# A Helical Minibinder on a Calmodulin-Like Protein

Our starting design is a three-helix minibinder that sits against calmodulin-like isoform X1 from Ptychodera flava. Helix 2 lies on the target's N-terminal lobe, helix 3 lies on its C-terminal lobe, and helix 1 reaches both.

The target: MAARKGDSLTERQIQEFKEAFAILDKSGEGAITSKDLGVVMKSLGHRPSDSDLESMMREVDTKGKGSIEFDEFLLLMAKKIKEQDEDEDLVEAFQVFDRDGNGFISAQELRHVMHKLGENMTDQEVEDMIREADTDGDGQINYQEFVAMMTK

The starting design: SFEEVLSLFRVFSILMRIILKSPEPSPFLLLFLEALAEAMRKLAESPEARAIARRARYQYKLIKEYKELQKEKRNN

Predicted starting complex, target first:
């Protein structure tokens, strides 16, 4: 039984990661292979080459085994979570959307971006998303609201 | 079920933050985000679950666009 530090994954998080891992582990063998990635990519409408799959797998397969087991994946995720700097990463993302640099993203700009991404959103769906993020009701999304939208 | 969608969304949110912190795009993690968003869409049956699945899909698209813009900036 592995010892855990206070910032490591909780037992609930481990179970949730296990359920999510199963989405990629199409064979059900407890490991994700290049073949599994190919099946997933094809189901999403992509057409990967074998070299695409091998390149993607090499990112996570540090031992060169041709697969990543759940325990190895979980260890990698726990390490990456420990290394996070929450405020710095989100500041940069916020600035990309805050084009006039005034500290706010307008609801209009967010609506425009979502529409350009080719989503079949109704106007009501866009408005509901913006209303949930815009806690002040002022029609603009400040940094704290953006952080909440991206992390909740 | 609603609980299944919510569980996947929690993992999705953790991966999203990892991707935002990374200086370079992670094709594996971006694929994982896309697969999670699609799984939530397929599992969502209630209006509440569908709202979560739509939010995840939009968050995925925003992060993908953000990483593409970052990549283009560095190449210039």
């Amino acid at each position: 039984m592995a010892a855990r530090k206070g910032d490591s994954l909780t037992e609930r998080q481990i179970q949730e990661f296990k359920e999510a891992f199963a989405i990629l582990d199409k064979s059900g063998e407890g490991a994700i292979t290049s073949k599994d990635l190919g099946v997933v990519m094809k189901s999403l409408g992509h057409r990967p080459s074998d070299s695409d799959l091998e390149s993607m797998m090499r990112e996570v397969d540090t031992k060169g085994k041709g697969s990543i087991e759940f325990d190895e994946f979980l260890l990698l995720m726990a390490k990456k979570i420990k290394e996070q700097d929450e405020d710095e990463d989100l500041v940069e993302a916020f600035q990309v959307f805050d084009r006039d640099g005034n500290g706010f993203i307008s609801a209009q700009e967010l609506r425009h971006v979502m529409h350009k991404l080719g989503e079949n959103m109704t106007d009501q769906e866009v408005e509901d998303m913006i209303r949930e993020a815009d806690t002040d009701g002022d029609g603009q999304i400040n940094y704290q609201e953006f952080v909440a939208m991206m992390t909740k | 079920s609603f609980e299944e969608v919510l569980s996947l969304f929690r993992v999705f949110s953790i991966l999203m933050r990892i991707i935002l912190k990374s200086p370079e795009p992670s094709p594996f993690l971006l694929l994982f985000l896309e697969a999670l968003a699609e799984a939530m869409r397929k599992l969502a049956e209630s209006p509440e679950a569908r709202a979560i699945a739509r939010r995840a899909r939009y968050q995925y698209k925003l992060i993908k666009e953000y990483k593409e813009l970052q990549k283009e900036k560095r190449n210039n």

Every structure and binding effect here is computed, not measured. We compare each variant with the parent sequence, the best design up to that point.

## Helices 1 and 2

We begin with M to L at position 16 and F to Y at position 28. The methionine touches target M150, and the phenylalanine nestles among target L24, L37, M56, V60 and F73. Predicted binding is far weaker. No reliable pose emerges, though we might suspect that a hydroxyl suits that greasy pocket poorly.

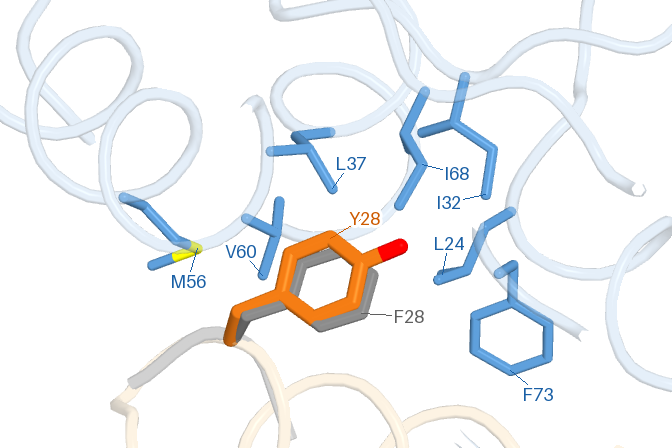
F to Y at position 28 near target L24, L37 and F73, with the old side chain gray, the new one orange and target residues blue. Here and below, any dashes link polar atoms that lie close in one sampled model; the discussion ignores those that don't recur across predictions.

Now take I to V at position 18, against target K80, and E to W at position 34, which touches target L44 and hydrogen-bonds to target H46. Predicted affinity decreases sharply. The valine adds target M77, but the tryptophan loses the hydrogen bond, and binder F28 loses its backbone bond to target E59. Perhaps the bulky ring unsettles helix 2.

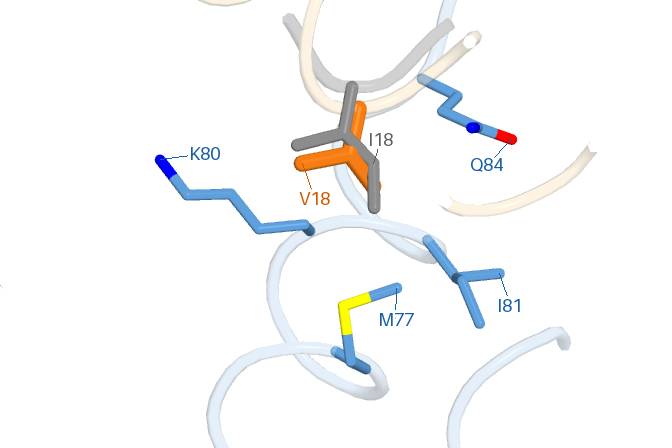
I to V at position 18, with target M77 and K80.

## Helices 1 and 3

Consider S to L at position 13, which grazes target T151, with E to L at position 65, which rests on target L117. The pair is predicted to boost binding, and this becomes the parent sequence. Binder L13 makes little contact, while binder L65 reaches target F97 and V113 as well as L117. Replacing a charge in a nonpolar patch is the likelier explanation, although the edits come together.

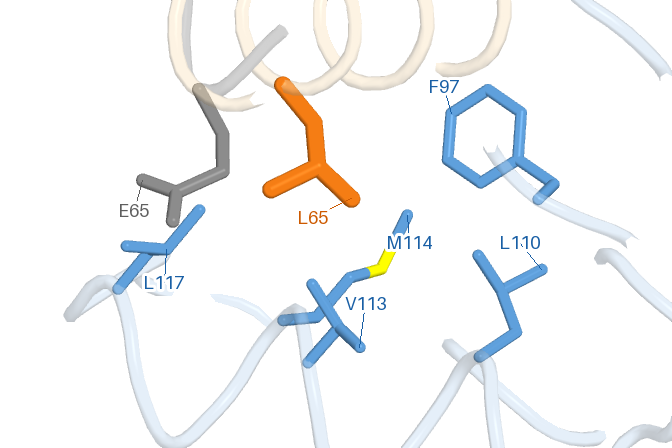
E to L at position 65, with target F97, V113 and L117.

## Along helix 1

Here we have L to V at position 8 and V to T at position 11. Both old residues touch target A20, and the valine also meets target E16 and F17. This variant is expected to be a weaker binder. Binder V8 shifts to target I23, and binder T11 hydrogen-bonds to the backbone of target E16. That bond may not repay the loss of hydrophobic surface.

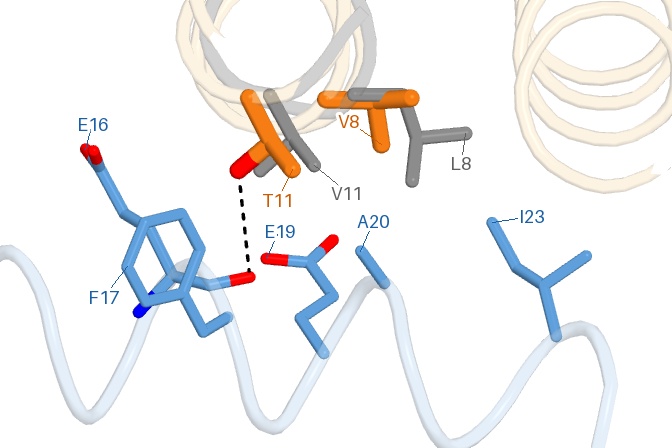
V to T at position 11 and L to V at position 8, with target E16, F17, A20 and I23.

Next come M to V at position 16, against target M150, and I to L at position 19, which has no lasting target contact. Predicted affinity increases, and both edits join the parent sequence. The valine only brushes target M150 and the leucine stays out of contact, but binder L20 now meets that methionine. The benefit may be indirect; the contacts don't settle it.

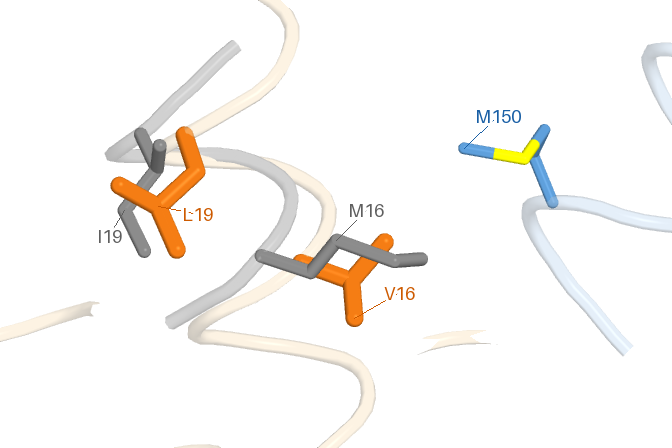
M to V at position 16 and I to L at position 19, with target M150.

## Helix 3 and the C-terminal lobe

Take R to K at position 17, beside target Q84, and Y to F at position 66, on target A93, V96 and F97. Predicted binding is essentially unchanged, so we keep the parent sequence. The lysine gains a salt bridge to target E88, and the phenylalanine keeps the tyrosine's partners. The hydroxyl looks dispensable.

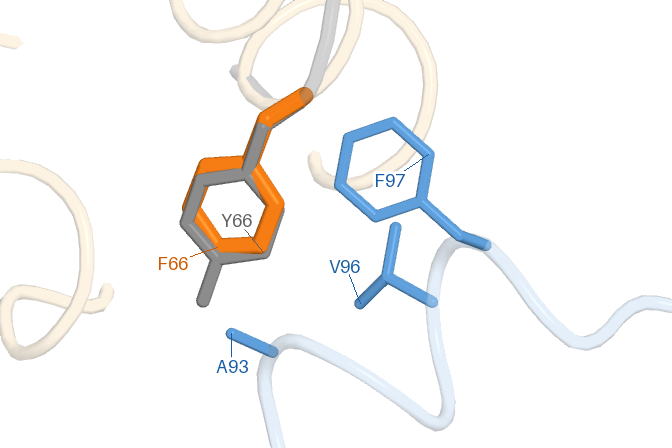
Y to F at position 66, with target A93, V96 and F97.

Y to F at position 66 returns, now with E to K at position 68, which touches target L117. Predicted affinity holds steady, and neither edit is kept. The ring sits as before, while the lysine bonds to the backbone of target L117 and pairs with target E119. Competition from water may make such bonds worth little.

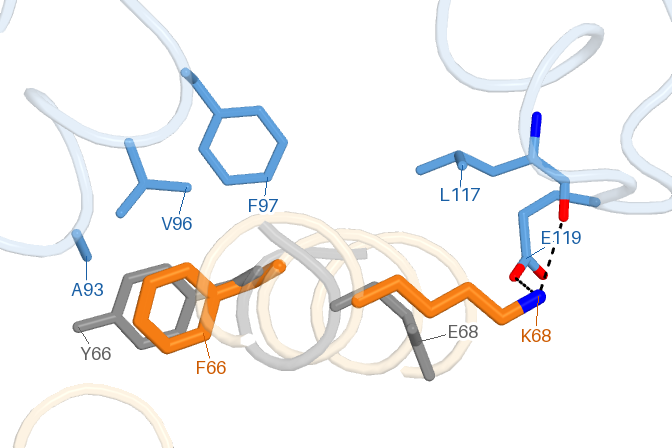
Y to F at position 66 and E to K at position 68, with target V96, F97, L117 and E119.

## Across both lobes

What about L to N at position 13, now resting on target T151, with A to I at position 35, which skims target I23, L24, V40 and L44? The variant is less likely to bind, by the model. The asparagine leaves target T151. The isoleucine presses on target I23, L24 and V40, but neighbouring binder residues lose contacts, so crowding may contribute.

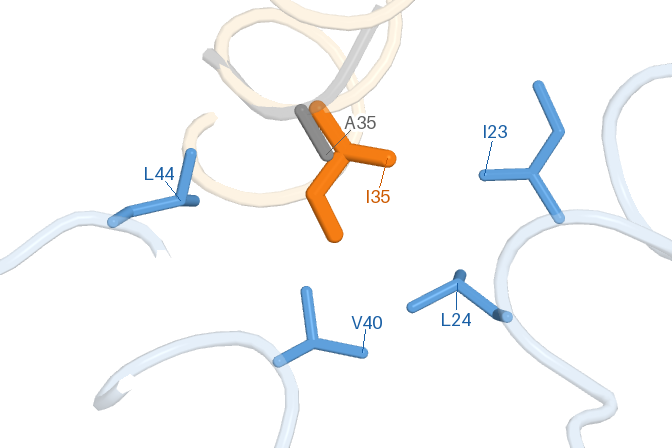
A to I at position 35, with target I23, L24, V40 and L44.

We turn to S to G at position 26, a loop residue grazing target E59, and Y to K at position 66, the ring on target A93, V96 and F97. These edits are predicted to diminish binding greatly. Of the ring's partners, the lysine retains only A93. A charge probably suits this nonpolar surface badly, and glycine may also loosen the loop.

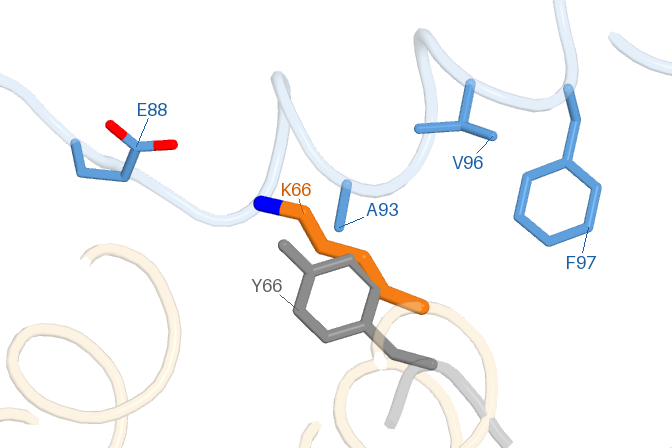
Y to K at position 66, with target A93, V96 and F97.

Now R to Y at position 10 accompanies R to K at position 54. These arginines form salt bridges with target E16 and E132 respectively, and the first also lies near target R12. Predicted binding is about the same, and the parent sequence stays. The lysine preserves its bridge. The tyrosine gives up both an attraction and a repulsion, which may cancel.

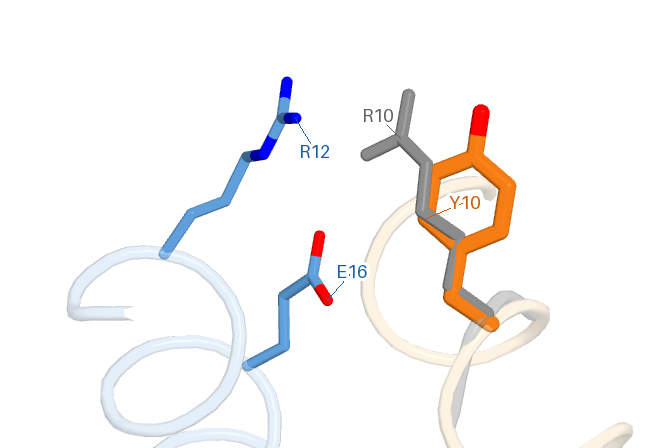
R to Y at position 10, with target R12 and E16.

Consider L to F at position 8, on target A20, with Y to E at position 66, on target A93, V96 and F97. We expect a weaker binder from this prediction. The phenylalanine adds target E19 and I23, but the glutamate makes no persistent contact. With either charge now tried, position 66 appears to favor a ring.

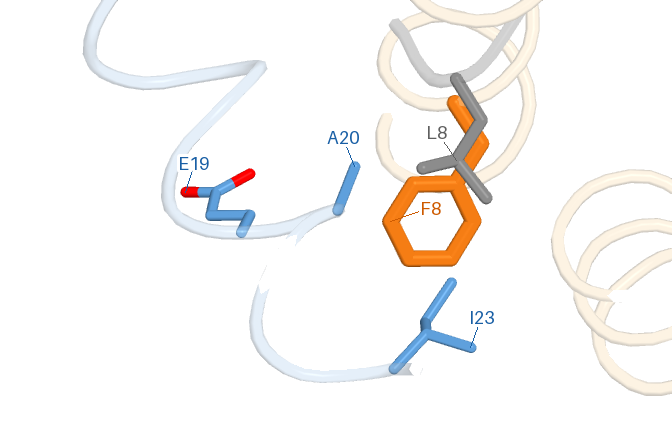
L to F at position 8, with target E19, A20 and I23.

## The polar contacts

E to V at position 34 alters the partner of target L44 and H46. Alongside it, R to Y at position 55 replaces an arginine that pairs with target E132 and bonds to the backbone of target A148 and K152. Predicted affinity decreases steeply. The valine keeps only target L44, and the tyrosine moves to target F146. Losing the polar bonds at both sites plausibly explains it.

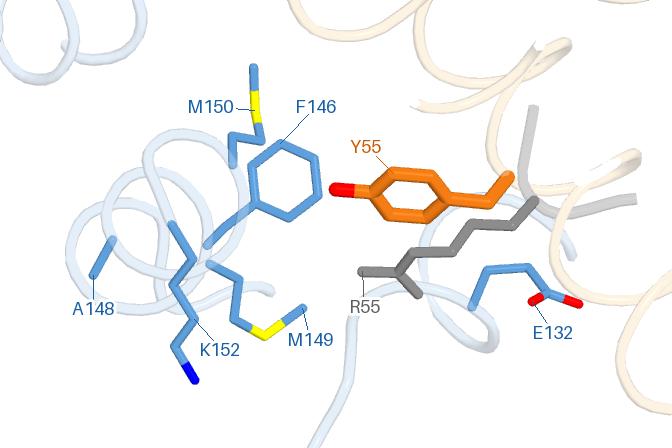
R to Y at position 55, with target E132, F146, A148 and K152.

Then we have F to E at position 9, against target K152, and E to R at position 34, beside target L44 and H46. Predicted binding is weaker. The new glutamate scarcely reaches target K152, while the arginine still hydrogen-bonds to target H46. So that bond alone seems insufficient; the lost ring or the reversed charge could be responsible.

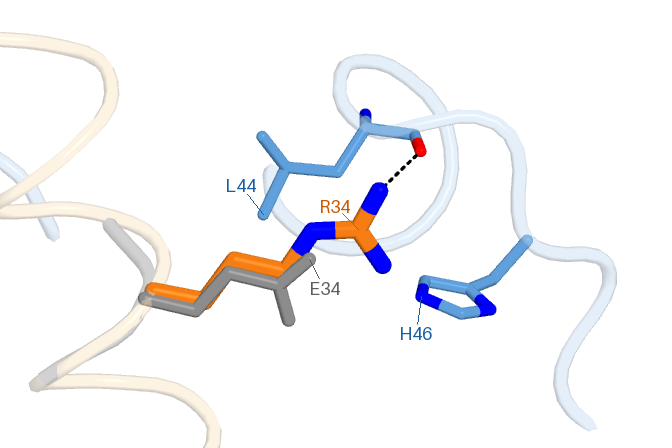
E to R at position 34, with target L44 and H46.

Take R to Q at position 17, against target Q84, and K to I at position 61, against target M121. The variant is about as likely to bind, by the model, and is not adopted. The glutamine bonds to the backbone of target M150, and the isoleucine stays on target M121. Neither positive charge seems essential.

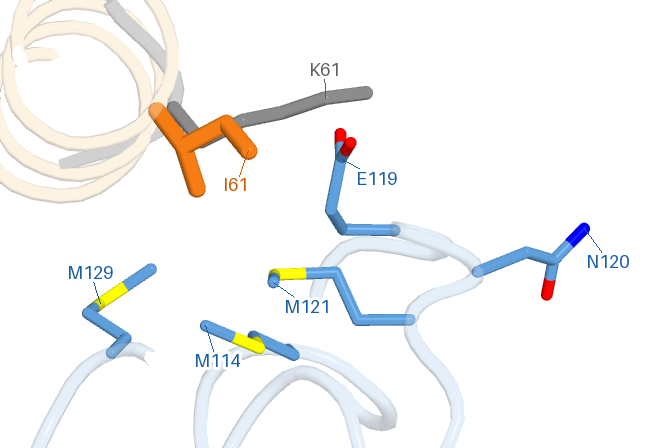
K to I at position 61, with target M114, E119 and M121.

## Helices 2 and 3

F to Y at position 28, in the pocket around target L37 and F73, now comes with Y to D at position 58, which lies on target M121, D128 and M129. Predicted binding is much weaker. Again there is no reliable pose. That makes binder Y28 a recurring suspect, though an aspartate near target D128 could also be repelled.

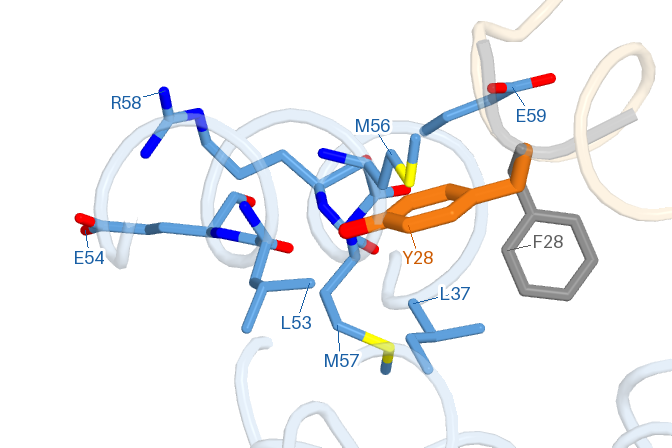
F to Y at position 28, with the variant laid onto the earlier design's pose near target L37, M56 and E59.

Consider L to Y at position 36, on target A20, and I to L at position 63, on target M150. The result is expected to be a far weaker binder. The tyrosine adds target I23 and a bond to the backbone of target A20, but the leucine almost leaves target M150, and binder F28 loses target L24 and I32. The larger ring may displace helix 2.

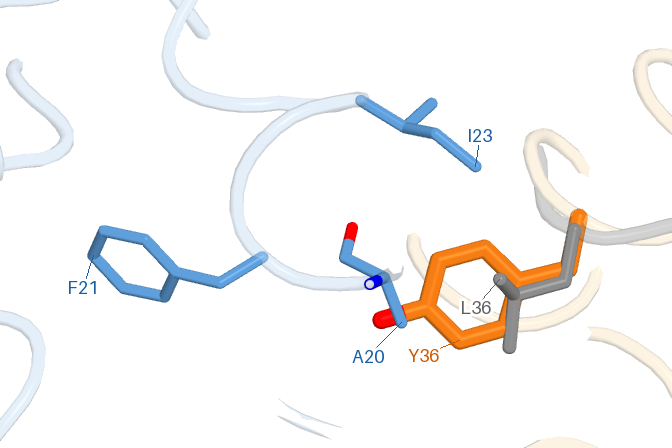
L to Y at position 36, with target A20, F21 and I23.

## The whole interface

The best design carries S to L at position 13, M to V at position 16, I to L at position 19 and E to L at position 65. Its predicted binding is far stronger than the starting design's, and its modelled interface is confident.

Its sequence: SFEEVLSLFRVFLILVRILLKSPEPSPFLLLFLEALAEAMRKLAESPEARAIARRARYQYKLIKLYKELQKEKRNN

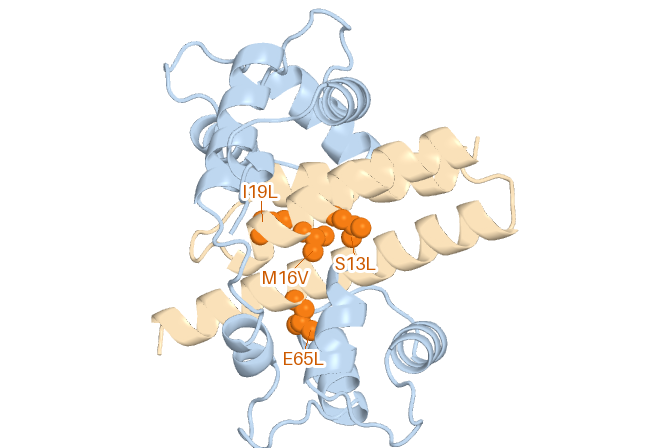
The final complex, with the target pale blue, the binder pale orange and side chains that differ from the start as orange spheres.

So what does this target want? The predictions favor hydrophobic side chains in both lobes. Binder F28, L31 and F32 cover the N-terminal pocket, with L8 and V11 nearby. Binder Y58, L62, L65 and L69 cover the C-terminal surface, along with either tyrosine or phenylalanine at position 66. Around these, the predictions favor keeping binder E34 and R55, while positions 10, 17, 61 and 68 tolerate the alternatives tried.

Because the edits come in pairs, individual blame is uncertain. Still, the predictions argue against a hydroxyl at binder position 28, a charge at 65 or 66, and extra bulk at 34 through 36. An added contact seems to offer little when it disturbs the hydrophobic fit.